# Side-chain changes in a minibinder against UPF0147 protein MsAm2_02490

The binder covers a mostly helical surface of UPF0147 protein MsAm2_02490, from Methanosarcinaceae archaeon Am2. Hydrophobic side chains mix with serine and threonine on this surface, alongside acidic residues and a proline-containing loop.

Target sequence: MATDEYNETIAQCVMELDMIANDTSVPRNIRRSVTEIISILQNDNQELFLRATSGLSILSDVSSDPNLPMHTGTLIWSILGKLETIPPEV

Starting minibinder, 89 residues: PSELEKYIEENKDKFLPKEYELLMKHVKKLSPEEQKKVLEKVKELVERRKNGEDYEDLREEAFEWAKSQGSAMGPIRMIIRILLTRAAQ

Here is the predicted structure of the unmutated complex.
């Protein structure tokens, strides 16, 4: 039950990241980083906590990129907040 | 090595290799003063977690505290996330 909630959170974040990856107003290096994050979050061979933590590390780097468009930055902060809620195993 | 780095090494066996890599990546972004503040906060949070306080409550409090740390907020949130999770076990 709780694990299904966190899988749903991951799925929502992947959907939002995919929107960024397909937004041609976003610089290519950022879109590539976002695509890498999606791959990390969907890696079923890793625990949810590690997937979220690895993705957050890259997303944090993206959030500080000076070429990040403002509308994309707002969305990235929302995604950061969602991923940060994913806890370690119980 | 800083006191924060020593603390991480004392708990090294509690981290997956990737978690240790991410920890050190973000620690290196902090000044010595920032590392000292983070260590004090982490020790407090880890003790409270071991005493039964809820993980989500501690994480939210810690992240609010990190907002006051300016440009170090990002690295601090990552360090706290990993240490609060693993060092409290």
């Amino acid at each position: 039950m709780a694990t299904d909630e966190y899988n749903e959170t991951i799925a929502q974040c992947v959907m939002e990241l995919d929107m960024i990856a397909n937004d041609t107003s976003v610089p290519r290096n950022i879109r590539r980083s976002v695509t890498e994050i999606i791959s990390i979050l969907q890696n079923d061979n890793q625990e949810l906590f590690l997937r979220a933590t690895s993705g957050l590390s890259i997303l944090s780097d993206v959030s500080s990129d000076p070429n990040l468009p403002m509308h994309t930055g707002t969305l990235i902060w929302s995604i950061l907040g969602k991923l940060e809620t994913i806890p370690p195993e119980v | 090595p800083s006191e924060l780095e020593k603390y991480i090494e004392e708990n090294k066996d509690k981290f997956l290799p990737k978690e240790y890599e991410l920890l050190m990546k973000h620690v290196k972004k902090l000044s010595p003063e920032e590392q000292k503040k983070v260590l004090e906060k982490v020790k407090e949070l880890v003790e409270r977690r071991k005493n039964g306080e809820d993980y989500e409550d501690l994480r939210e409090e810690a992240f609010e505290w990190a907002k006051s740390q300016g440009s170090a907020m990002g690295p601090i949130r990552m360090i706290i996330r990993i240490l609060l999770t693993r060092a409290a076990q």

The binder meets the target through its helices 2, 4 and 5. Each trial makes one mutation in the baseline, the best binder so far. All structures and binding effects here are computed rather than measured.

## Trial 1: Y55→D

With Y55→D, predicted affinity goes down. In binder helix 4, Y55 rests against target P87 and P88, whereas aspartate holds no lasting contact. Binder F63 also loses its contact with target E84. The proline rings probably suit a broad aromatic partner better than a short, charged one.

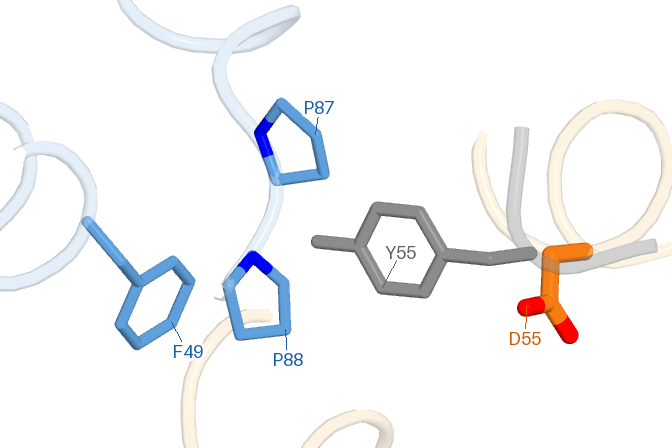
Y55→D is shown with the old side chain in gray, the new one in orange, and target F49, P87 and P88 in blue. Each close-up shows one of several predicted models, with close polar atoms joined by dashes; only those that persist from model to model count as bonds in the text.

## Trial 2: K29→M

The predicted effect of K29→M on binding, judged against the baseline, is a large reduction. K29, in binder helix 2, forms a salt bridge with target D61. Methionine cannot supply that charge, but the variant has no reliable placement on the target, so the cause is uncertain.

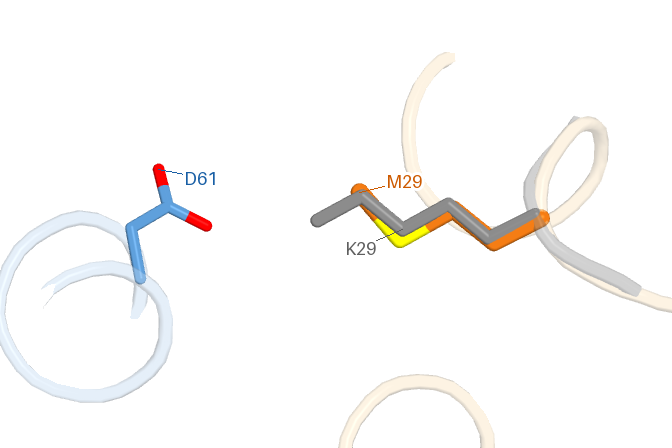
K29→M is shown beside target D61.

## Trial 3: R81→K

Following R81→K, the complex is predicted to be far less stable. From binder helix 5, R81 lies against target F49 and L56 and hydrogen-bonds to target T53 and the backbone of target E84 and I86. The lysine variant yields no trustworthy complex. Lysine keeps the charge, which suggests that arginine's flat, branched hydrogen-bonding group is what matters.

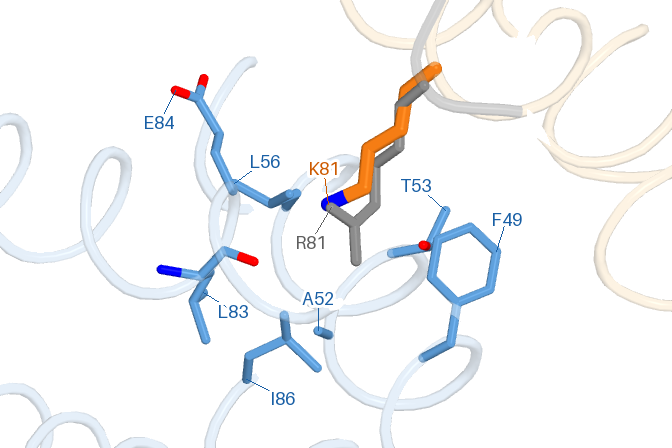
R81→K is shown among target F49, T53, L56, E84 and I86.

## Trial 4: K18→L

Predicted affinity falls with K18→L. Both side chains reach from binder helix 2 to touch target L50, so the contacts do not explain the loss. The starting design remains the baseline.

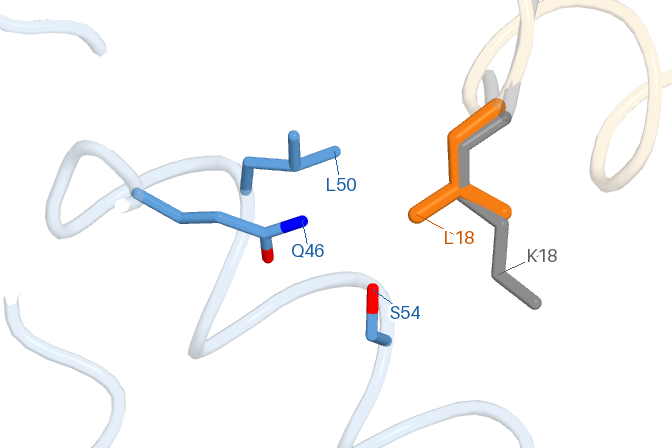
K18→L is shown with target Q46, L50 and S54.

## Trial 5: M78→I

The computed effect of M78→I on binding is a large improvement. In binder helix 5, methionine contacts target T53, L56 and S57, and isoleucine keeps L56 and S57 while giving up T53. A compact, less flexible hydrophobic side chain may fit this patch more snugly. The mutation joins the baseline.

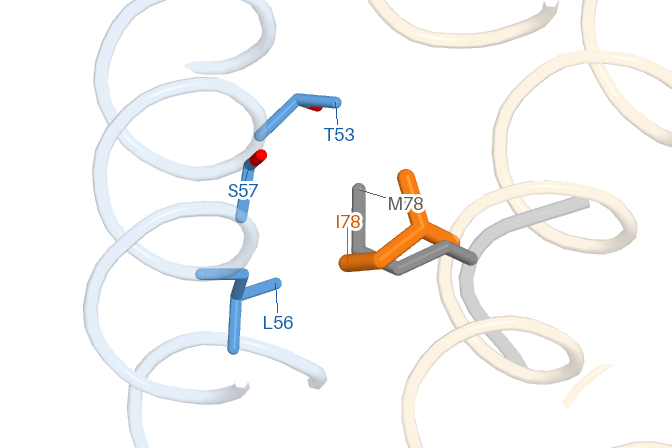
M78→I is shown with target T53, L56 and S57.

## Trial 6: K29→P

Following K29→P, the modelled complex is about as stable as the baseline, which keeps K29. Proline loses the salt bridge to target D61 and makes no persistent contact in its place. The bridge thus appears dispensable, at least with binder I78 present, and its loss alone is a doubtful explanation for the K29→M result.

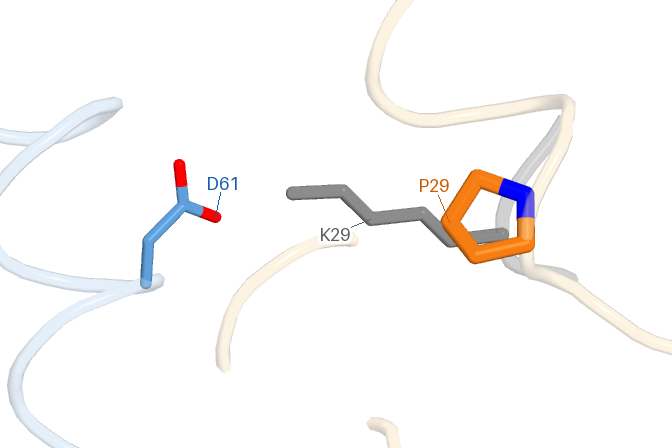
K29→P is shown beside target D61.

## Trial 7: I82→P

With I82→P, predicted affinity drops sharply. Binder I82 sits against target T53, and the proline variant cannot be placed with confidence. Proline lacks a backbone amide hydrogen and may distort helix 5, which also carries binder I78 and R81.

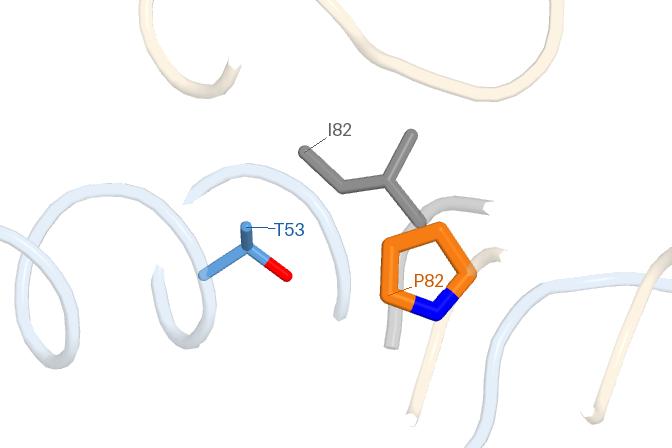
I82→P is shown beside target T53.

## Trial 8: E40→D

The predicted effect of E40→D on binding is roughly neutral. Neither acid makes steady contact with the target from this position in binder helix 3, so shortening the side chain probably matters little. The baseline keeps E40.

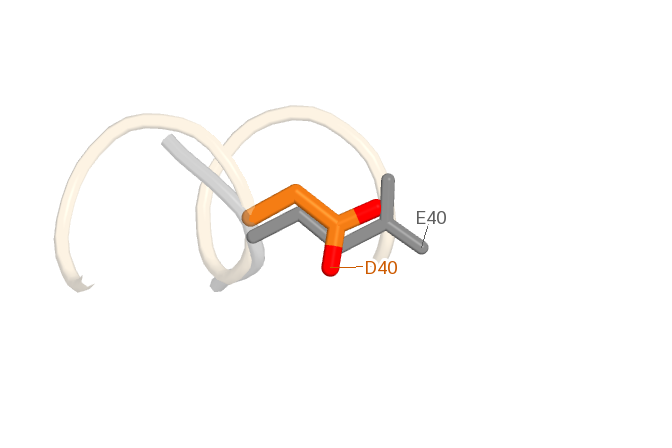
E40→D is shown with no target residue near enough to draw.

## Trial 9: R81→I

Following R81→I, the computed complex is far less stable. No dependable arrangement replaces the one in which binder R81 engages target F49, T53, L56, E84 and I86. An isoleucine side chain offers no hydrogen bonds. Together with the lysine result, this suggests that neither charge nor hydrophobic bulk alone is enough.

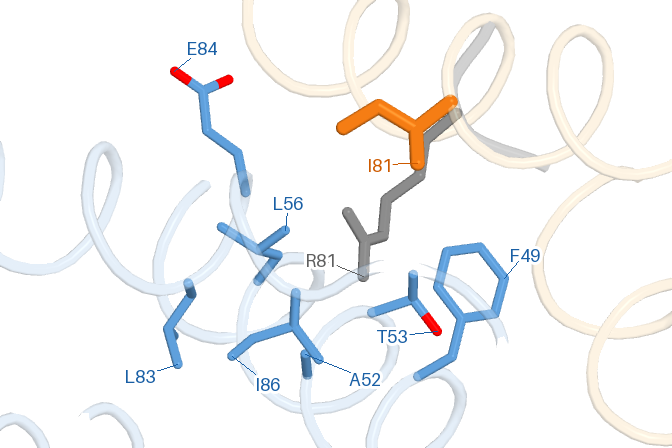
R81→I is shown among target F49, T53, L56, E84 and I86.

## Trial 10: E19→A

Predicted affinity falls steeply with E19→A. E19, in binder helix 2, lies near the similarly charged target E47, so removing its charge might seem helpful. Yet the variant has no well-defined binding mode, a result the contacts do not explain.

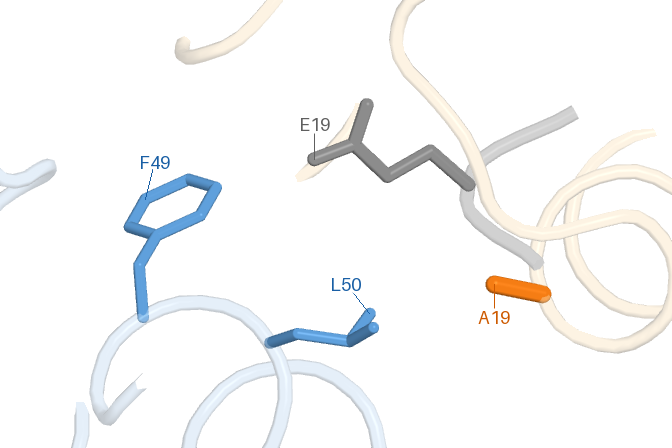
E19→A is laid onto the earlier design's pose, with target F49 and L50.

## Trial 11: I78→H

Against the baseline, I78→H brings a large reduction in predicted binding. Binder I78 nestles against target L56 and S57, while the histidine variant finds no convincing position. A wider, polar ring probably fits this spot poorly.

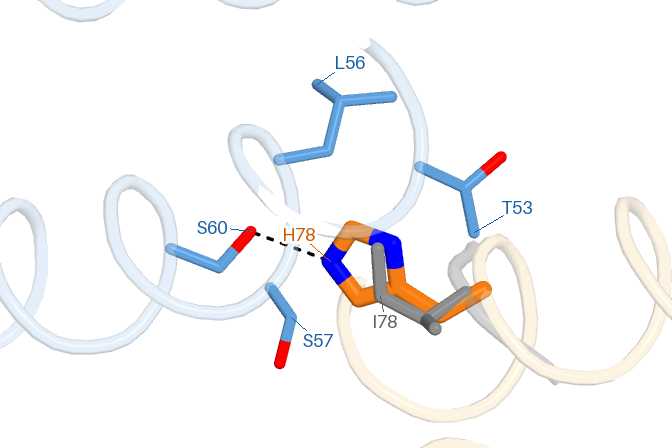
I78→H is shown with target T53, L56, S57 and S60.

## Trial 12: E19→T

Following E19→T, the complex is expected to be far less stable. Like alanine, threonine removes the negative charge near target E47 and leaves the binder's placement uncertain. The glutamate may support the binder's own structure, although the interface contacts cannot show this.

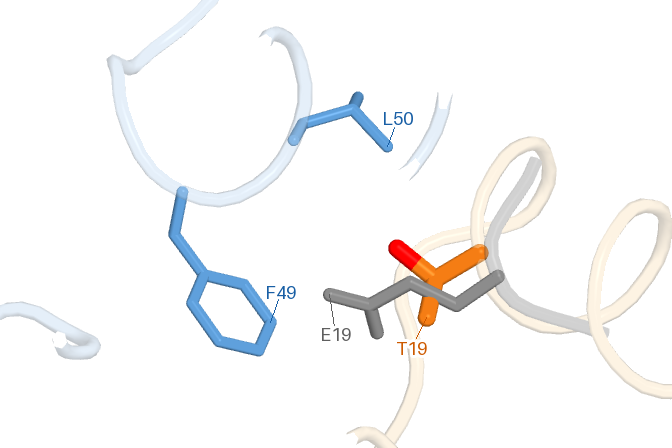
E19→T is shown with target F49 and L50.

## Trial 13: H26→Q

With H26→Q, predicted affinity declines. In binder helix 2, H26 both hydrogen-bonds to target S57 and presses against it. Glutamine keeps only the hydrogen bond, which suggests that the ring's close fit also contributes.

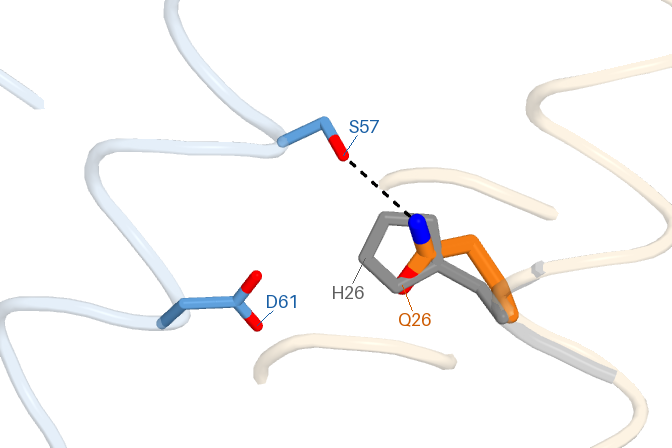
H26→Q is shown with target S57 and D61.

## Trial 14: I78→T

The modelled effect of I78→T on binding is a large reduction. The variant gives no reliable complex in which to trace the former contacts with target L56 and S57. Threonine branches as isoleucine does but is smaller and polar, so branching alone seems insufficient.

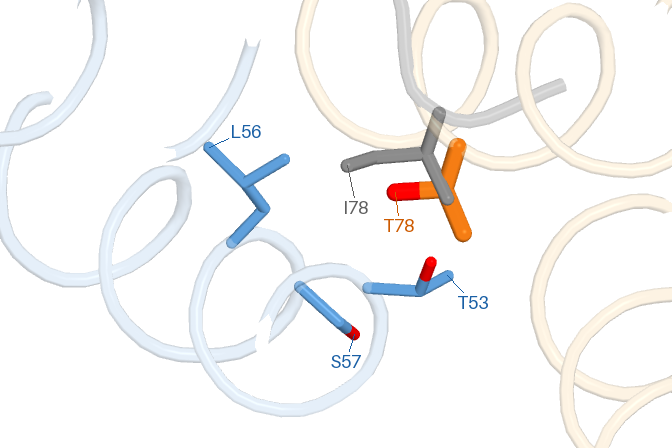
I78→T is shown with target T53, L56 and S57.

## Trial 15: F63→L

Following F63→L, the complex is predicted to be more stable. In binder helix 4, both side chains lie against target E84. The smaller leucine may fit more easily there, though the unchanged contact does not settle the reason. The baseline now carries M78→I + F63→L.

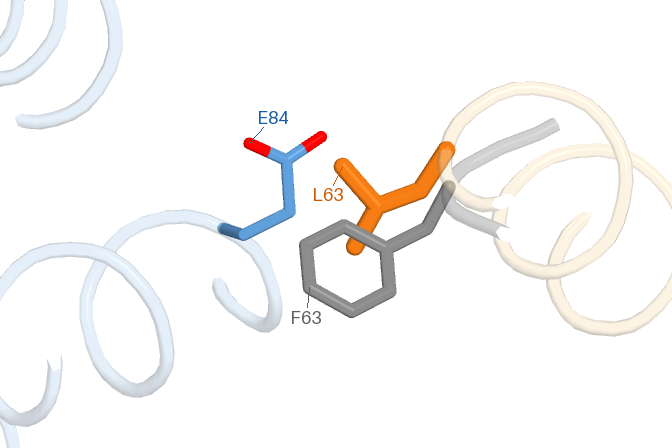
F63→L is shown beside target E84.

## Trial 16: T85→A

With binder mutation T85→A, predicted affinity goes up. Alanine in helix 5 keeps threonine's contacts with target F49 and P88. It removes a hydroxyl from beside these nonpolar rings and favors helical structure, either of which could account for the gain. The mutation is kept.

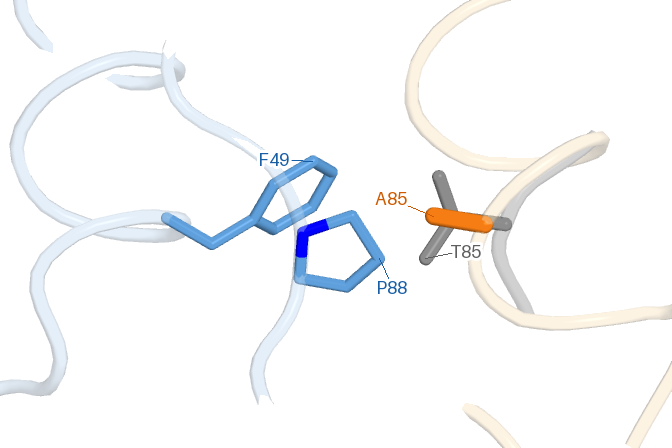
Binder T85→A is shown with target F49 and P88.

## The final design

The best design carries M78→I + F63→L + T85→A. It is predicted to bind far better than the start, with a confidently modelled interface.

Final sequence: PSELEKYIEENKDKFLPKEYELLMKHVKKLSPEEQKKVLEKVKELVERRKNGEDYEDLREEALEWAKSQGSAMGPIRIIIRILLARAAQ

Some unmutated positions also differ in their contacts from the start. Binder R86 now forms a salt bridge with target E47 and touches target F49, and binder R59 contacts target T85 instead of target E84. Neither change can be assigned to a particular mutation.

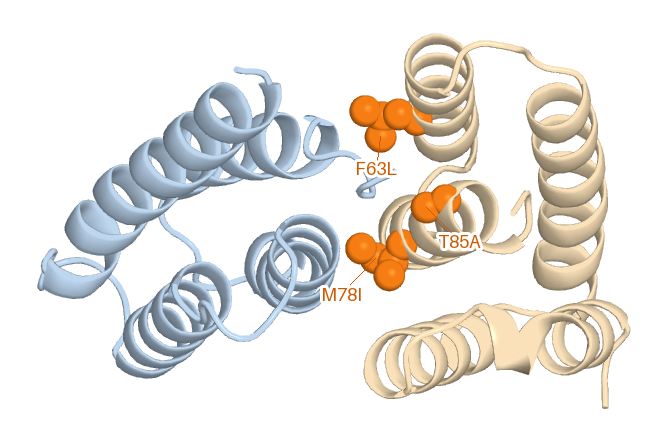
The whole final complex is shown with the target in pale blue, the binder in pale orange, and side chains that differ from the start as orange spheres.

## What the target wants from a binder

The predictions favor an interface centered on binder helix 5. Position 81 calls for arginine, which hydrogen-bonds to target T53 and the target backbone. Position 78 does best with a compact hydrophobic isoleucine against target L56 and S57. Binder I82 covers target T53, and a small, nonpolar alanine at binder position 85 suits target F49 and P88.

Around this center, the predictions favor binder Y55 against the target's prolines, binder L63 against target E84, and binder H26 against target S57. They also favor keeping binder K18 and E19, for reasons the contacts leave open. Binder K29 pairs with target D61, though that bridge appears optional once binder I78 is present.

The binder changes most clearly disfavored in the predictions are lysine or isoleucine at 81, histidine or threonine at 78, proline at 82, alanine or threonine at 19, and methionine at 29.